Engineer: Which surface of the target does this nanobody cover?

Analyst: It covers a face of TusB, a sulfurtransferase complex subunit from Zhongshania, made of strands, an acidic helix and nearby loops. All structures here are computed, and effects on binding are inferred from those models, never measured.

Engineer: The target sequence is: MRLHILNSPESLSRCQSLLVETDSLIFIEDAAVLACRQLSGVNADISLYALDDDLKRRGIIAASNVNAVTMEEFVDLCAEHSQCLSW

The starting binder is: QVQLQESGGGLVQAGGSLRLSCAASGNIFSKNPMGWYRQAPGKEREFVAGITWSGRTRYADSVKGRFTISRDNAKNTVYLQMNSLKPEDTAVYYCAVRWLLSRPTPDNVKYWGQGTQVTVSS

Folding the sequences together gives this model.
């Protein structure tokens, strides 16, 4: 199980072809804008997260299928996945 | 498209035991933490037990030592063995697919099951 860490809106296009249904995505920094968008071509079974501080700084309300997490919860997500990849 | 089906609820005397089962559809089971929540009449839904795909477990203090959560990844099924049941354990029990292992609140639930009634008589 891999956690993909996206820090920009363009990060999704760089990792999208590598996603498998056991993977998770977390949106941080400028990628927080993805938390309120429809993500065409992303398997609905992929778990979606966003860093709450980044959502709040940008005034973004995440969609219902995106779980807003604290920094402590982000660290726990990294520990629970076997691999973390930055994009 | 995720479906959770609980079974094994019923009426039991205090001190008795029940085993709840929750079958999950698809691959979501093997990649997410799973758990059980319960709701007594007029109360909020509360965390009971959680388990990761690797078998790491967490329990509410009120059930620790009496309840055991387990999973069979080949059958996409999570179980709750409930021993030494008390009248205060009476509730609707819900199977849940969870976002995180450690967050106990219901906002940690991605998908809810339909629930199964457990009634413990004195």
């Amino acid at each position: 199980m891999r956690l993909h860490i996206l820090n920009s809106p363009e990060s999704l296009s760089r990792c999208q072809s590598l996603l498998v249904e056991t993977d998770s995505l977390i949106f941080i920094e400028d990628a927080a804008v993805l938390a309120c968008r429809q993500l065409s071509g992303v398997n609905a079974d992929i778990s979606l997260y966003a860093l709450d501080d980044d959502l709040k700084r940008r005034g973004i309300i995440a969609a219902s299928n995106v779980n807003a997490v604290t920094m402590e919860e982000f660290v726990d997500l990294c520990a629970e996945h076997s691999q973390c990849l930055s994009w | 498209q995720v479906q959770l089906q609980e079974s094994g609820g019923g009426l039991v005397q205090a001190g008795g035991s029940l085993r709840l089962s929750c079958a999950a559809s698809g691959n979501i089971f093997s990649k997410n933490p799973m758990g059980w929540y319960r709701q007594a009449p007029g109360k909020e839904r509360e965390f009971v037990a959680g388990i990761t795909w690797s078998g790491r477990t967490r329990y509410a203090d009120s059930v620790k030592g009496r309840f055991t959560i387990s999973r069979d990844n080949a059958k996409n099924t999570v179980y709750l063995q409930m021993n030494s049941l008390k009248p205060e354990d009476t509730a609707v029990y819900y199977c849940a697919v969870r976002w995180l292992l450690s967050r106990p609140t219901p906002d940690n639930v991605k998908y809810w099951g339909q629930g199964t009634q457990v009634t413990v008589s004195s």

With each chain numbered sequentially, what happens with phenylalanine in place of Lys31 and valine in place of Leu100?

Analyst: The mutant scores below the parent sequence. In CDR1, Lys31 lies against target Met1, Thr22 and Asp45 and hydrogen-bonds to the backbones of Glu21 and Asp45. In CDR3, Leu100 rests on target Val69, Glu73 and Leu77. Phenylalanine cannot make those bonds and valine has less reach, but with no reliable pose, either edit could be responsible.

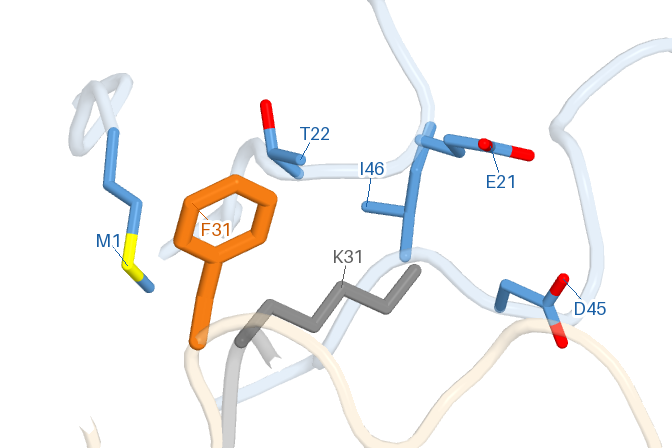
Phenylalanine in place of Lys31, overlaid on the parent pose near Glu21 and Asp45, with the old side chain gray, the new one orange and target residues blue. Throughout, dashed lines are the polar contacts of just the one model drawn; some don't hold up in repeat predictions, and the text doesn't count them.

Engineer: How about threonine in place of Trp99 and asparagine in place of Ser102?

Analyst: That also scores below the parent, with no dependable pose. Trp99 covers target strand residues Ser47, Tyr49 and Asn67, and its backbone hydrogen-bonds to Tyr49, while Ser102 only grazes target Asp76. Losing the broad ring seems the likelier cause.

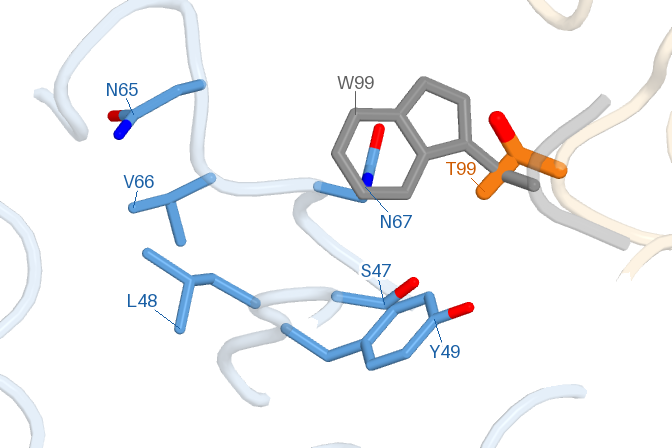
Threonine in place of Trp99, near target Ser47, Tyr49 and Asn67.

Engineer: And tyrosine in place of Lys31, lysine in place of Leu100 and arginine in place of Lys110?

Analyst: The score falls far below the parent's. No trustworthy pose shows what becomes of the old contacts, including Lys110's hydrogen bond to target Ser47. Burying a charge against target Val69 and Leu77 may be costly, but these edits are not separated.

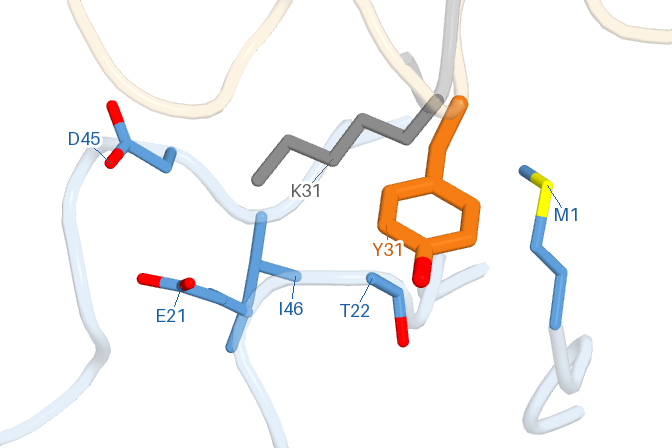
Tyrosine in place of Lys31, overlaid near target Met1, Glu21 and Asp45.

Engineer: What about histidine in place of Leu100 and serine in place of Arg103?

Analyst: This mutant lands far below the parent and cannot be placed reliably. Arg103, in CDR3, forms a salt bridge with target Glu73 and hydrogen-bonds to Asn67 and the Ala68 backbone. Serine lacks that charge and reach, while histidine brings polarity to a largely hydrophobic patch.

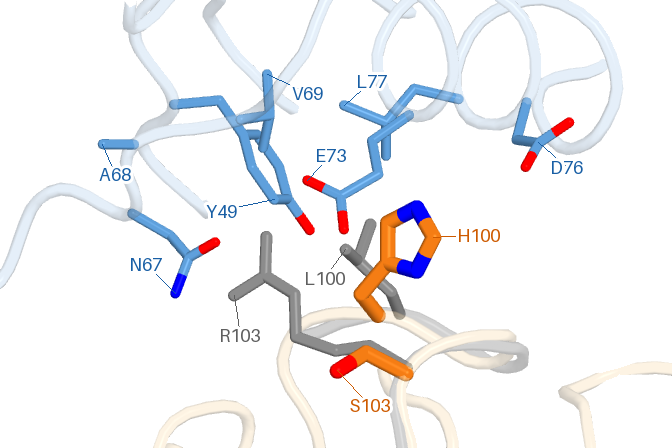
Histidine in place of Leu100 and serine in place of Arg103, overlaid near target Asn67, Glu73 and Leu77.

Engineer: Suppose we put arginine in place of Lys31 and tyrosine in place of Trp99?

Analyst: It scores about level with the parent, which stays. Tyr99 keeps tryptophan's contacts, suggesting another aromatic ring can serve. Arg31 touches only target Met1. Binder Trp53 loses Met1 and Arg103 loses Asn67, perhaps offset by new hydrogen bonds from binder Ser54 to Glu80 and from binder Lys110 and Tyr111 to Asp45.

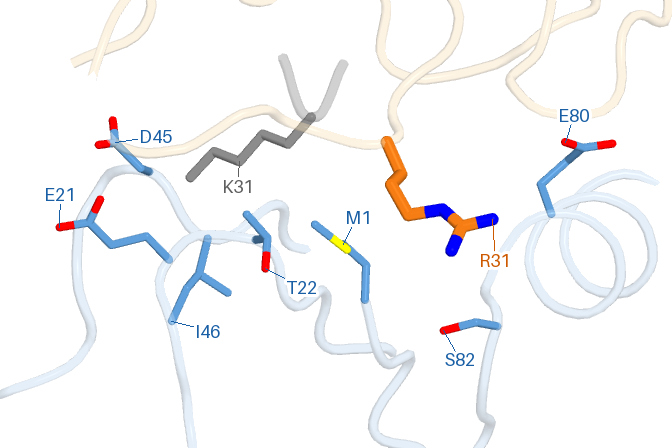
Arginine in place of Lys31, near target Met1, Glu21 and Asp45.

Engineer: What of isoleucine in place of Thr52 and arginine in place of Lys110?

Analyst: The pair scores above the parent and is carried forward. In CDR2, Thr52 has no stable contact, whereas the more hydrophobic Ile52 leans on target Glu80. Arg110 keeps the bond to target Ser47, and binder Asn27 and Ser102 gain hydrogen bonds to Asp45 and Asp76, respectively. Either edit may contribute.

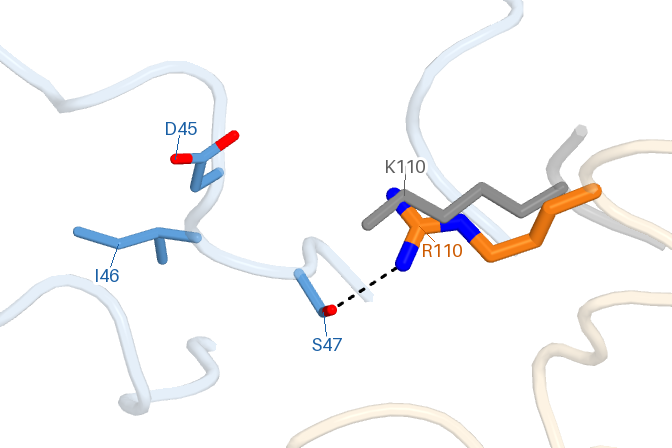
Arginine in place of Lys110, near target Asp45, Ile46 and Ser47.

Engineer: Then arginine in place of Ser30 and glutamine in place of Arg98?

Analyst: This scores above the parent and becomes the new parent sequence. The contacts don't explain why: position 30, in CDR1, only brushes target Met1 before and after, and position 98, in CDR3, has no lasting contact either way.

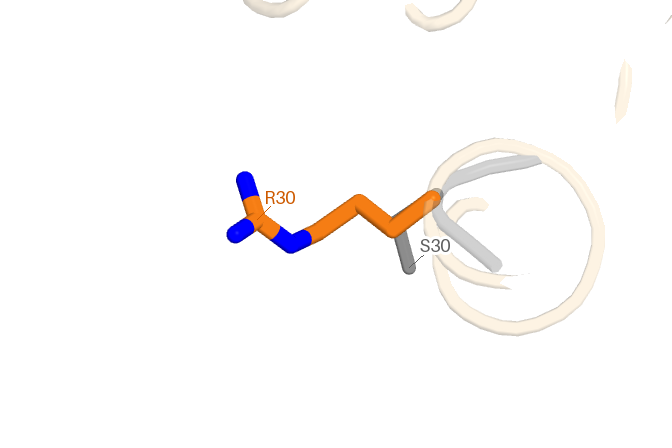
Arginine in place of Ser30, with no target residue close enough to draw.

Engineer: How do tryptophan in place of Pro33 and glutamine in place of Ser102 fare?

Analyst: They score far below the parent, leaving the pose uncertain. Neither original residue holds a steady contact in this parent. Trading a small, rigid proline for a bulky ring might distort CDR1.

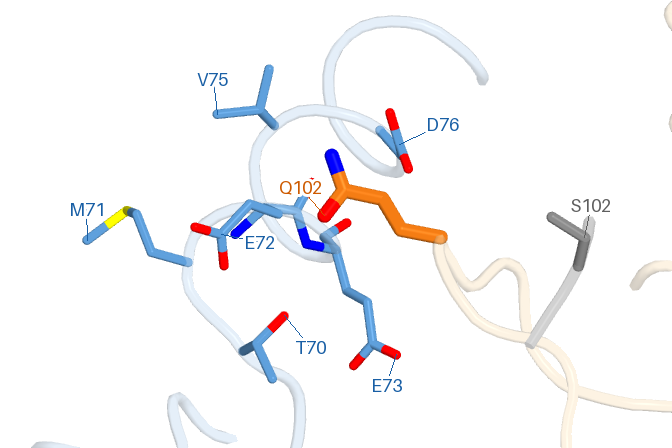
Glutamine in place of Ser102, overlaid near target Glu72, Glu73 and Asp76.

Engineer: And glutamine in place of Ser102 with threonine in place of Pro104?

Analyst: The score is essentially unchanged, so the parent stays. The longer Gln102 reaches target Asp76 and its backbone hydrogen-bonds to Glu80, but binder Ile52 loses Glu80. Position 104, in CDR3, has no regular target contact with either residue.

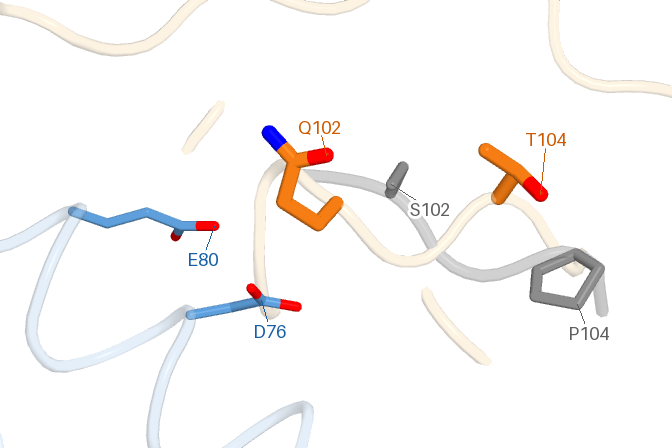
Glutamine in place of Ser102 and threonine in place of Pro104, near target Asp76 and Glu80.

Engineer: What about arginine in place of Lys31 with histidine in place of Leu100?

Analyst: That mutant scores far below the parent. Without a credible pose, neither Lys31's bonds nor Leu100's packing on target Glu73 and Leu77 has a visible replacement. Arg31 is tolerated alongside Tyr99, so histidine is the stronger suspect.

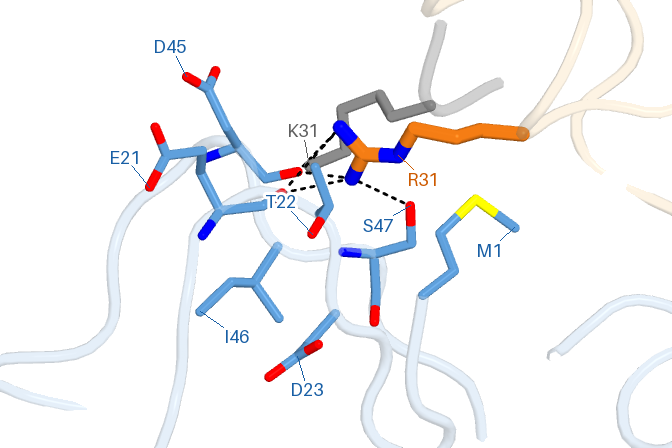
Arginine in place of Lys31, near target Glu21, Asp23 and Asp45.

Engineer: Asparagine in place of Ile52 and glutamine in place of Arg103?

Analyst: Together they drop far below the parent, with no settled pose. Glutamine can hydrogen-bond but cannot replace the salt bridge to target Glu73, and asparagine offers less nonpolar surface to Glu80. Either loss could matter.

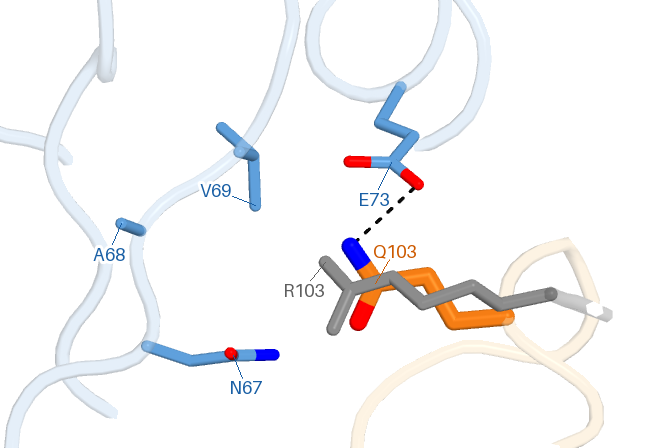
Glutamine in place of Arg103, near target Asn67, Ala68 and Glu73.

Engineer: Consider glycine in place of Lys31, tryptophan in place of Pro33 and glutamine in place of Ser102.

Analyst: The result is far below the parent, and the pose is unresolved. Glycine gives up lysine's bonds to the target loops, but the other two edits already fare poorly together, so this says little about glycine.

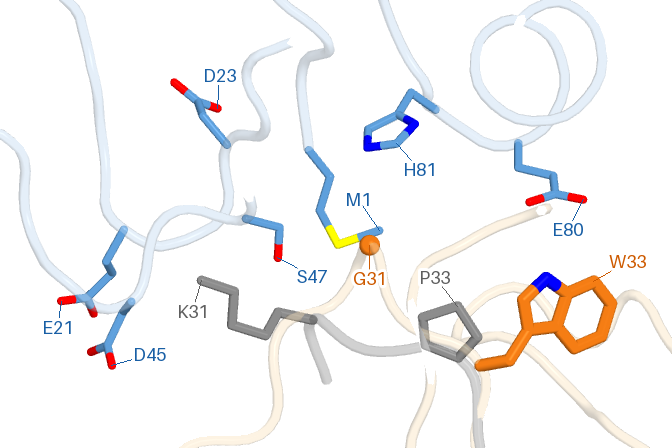
Glycine in place of Lys31 and tryptophan in place of Pro33, overlaid near target Met1, Asp45 and Glu80.

Engineer: And tryptophan in place of Pro33, lysine in place of Arg58 and glutamine in place of Ser102?

Analyst: Again the mutant scores far below the parent, without a convincing pose. Binder Arg58 only skims target Asp76, and lysine preserves its charge. Since Gln102 is tolerated alongside Thr104, the recurring Trp33 is the likelier problem.

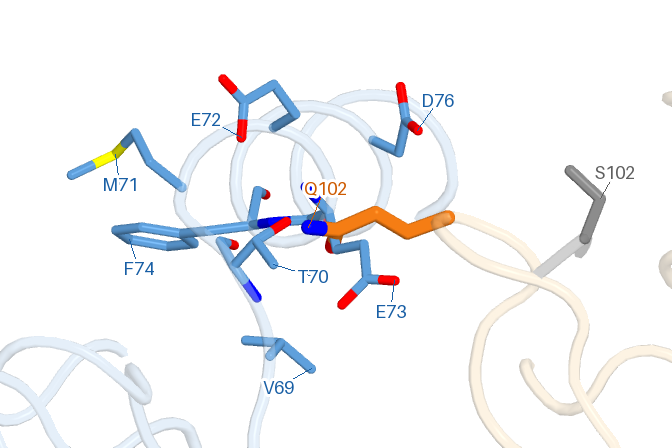
Glutamine in place of Ser102, overlaid near target Met71, Glu73 and Asp76.

Engineer: What happens with lysine in place of Ile52 and tyrosine in place of Arg103?

Analyst: It scores far below the parent and has no clear placement. Lysine could in principle pair with target Glu80, but tyrosine cannot supply the charge facing Glu73. Every replacement of Arg103 fares badly, though always with a second edit.

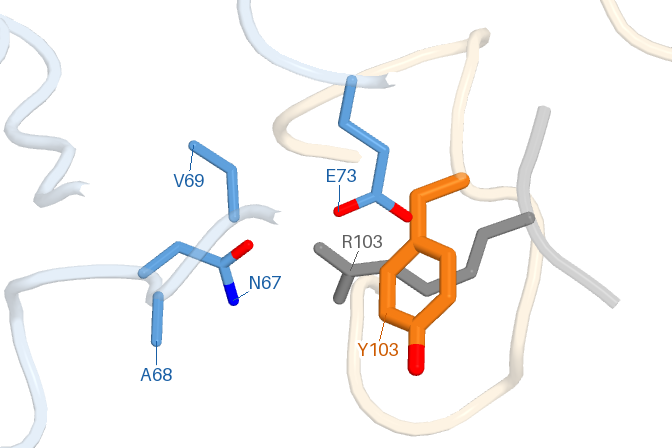
Tyrosine in place of Arg103, overlaid near target Asn67, Ala68 and Glu73.

Engineer: How about histidine in place of Leu100 and threonine in place of Pro104?

Analyst: This one sits far below the parent, its pose in doubt. Thr104 is tolerated alongside Gln102, whereas His100 does poorly with each partner. The patch around target Leu77 probably prefers leucine's nonpolar, branched shape.

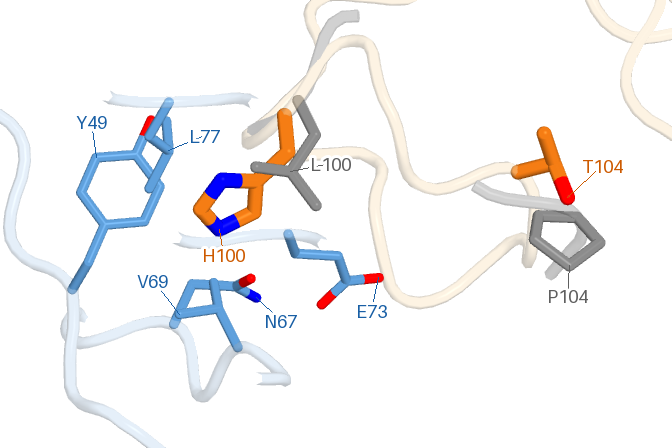
Histidine in place of Leu100 and threonine in place of Pro104, overlaid near target Val69, Glu73 and Leu77.

Engineer: Tyrosine in place of Asn27 and lysine in place of Leu101?

Analyst: The mutant scores far below the parent, and the binder shifts. Asn27 grazes target Glu21 and Asp45, whereas Tyr27 meets Thr22. Leu101 rests on target Glu80, but Lys101 bonds to the Val66 backbone instead. Binder Lys31 moves to Ser47 and Tyr49, Ile52 trades Glu80 for Glu73, Trp53 leaves Met1, and Trp99 loses its bond to Tyr49. The new contacts apparently fail to compensate.

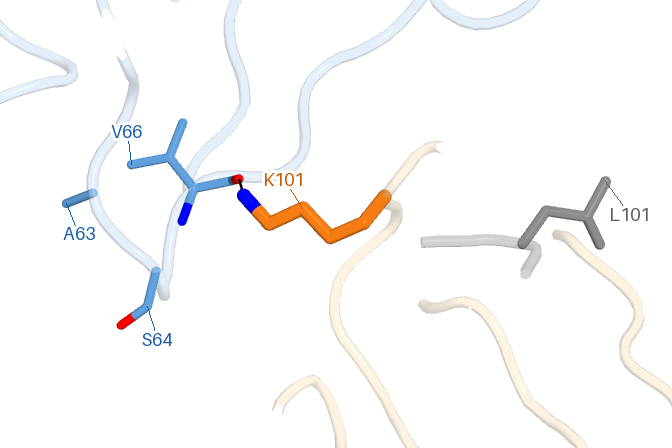
Lysine in place of Leu101, near target Ala63, Ser64 and Val66, with the old binder overlaid on the new pose.

Engineer: And glycine in place of Lys31, glutamine in place of Ser102 and threonine in place of Pro104?

Analyst: This scores above the parent, and all three edits are kept. Gly31 loses lysine's bonds and just brushes target Met1 and Thr22. Gln102 packs against target Asp76, while Thr104 stays uninvolved. Binder Arg30 gains Thr22, Asn32 bonds to Ser47, and Arg110 bonds to the Ala44 backbone. The other two edits alone score level, so glycine makes the difference in this combination, perhaps by letting CDR1 settle differently.

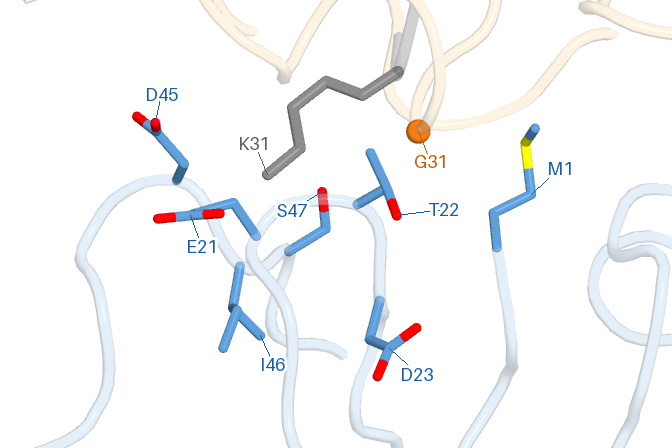
Glycine in place of Lys31, near target Met1, Thr22 and Asp45.

Engineer: Which design is best overall?

Analyst: That last mutant. It carries Arg30, Gly31, Ile52, Gln98, Gln102, Thr104 and Arg110 and scores far above the start, although its predicted interface is only moderately confident. Its sequence is: QVQLQESGGGLVQAGGSLRLSCAASGNIFRGNPMGWYRQAPGKEREFVAGIIWSGRTRYADSVKGRFTISRDNAKNTVYLQMNSLKPEDTAVYYCAVQWLLQRTTPDNVRYWGQGTQVTVSS

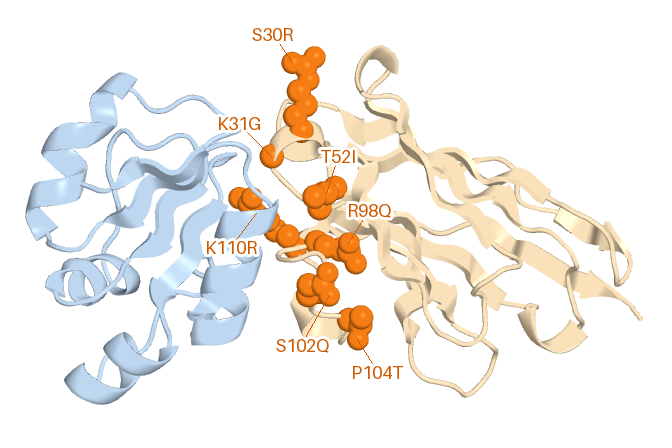
The final complex, with the target pale blue, the binder pale orange and side chains that differ from the start as orange spheres.

Engineer: So what does this target want from a binder?

Analyst: The predictions favor a CDR3 with an aromatic at 99 over target Ser47, Tyr49 and Asn67, leucine at 100 against Glu73 and Leu77, and arginine at 103 pairing with Glu73. Leu101 and Gln102 cover target Glu80 and Asp76. Around that core, binder Arg110 and Asn32 hydrogen-bond to Ser47, Trp53 meets Met1, and Asn27 and Arg30 meet Glu21 and Thr22, with glycine favored at 31 alongside Gln102 and Thr104. Though these warnings rest on combined edits, the models argue against tryptophan at 33, a small residue at 99, shorter or polar residues at 100, lysine at 101 and losing the charge at 103.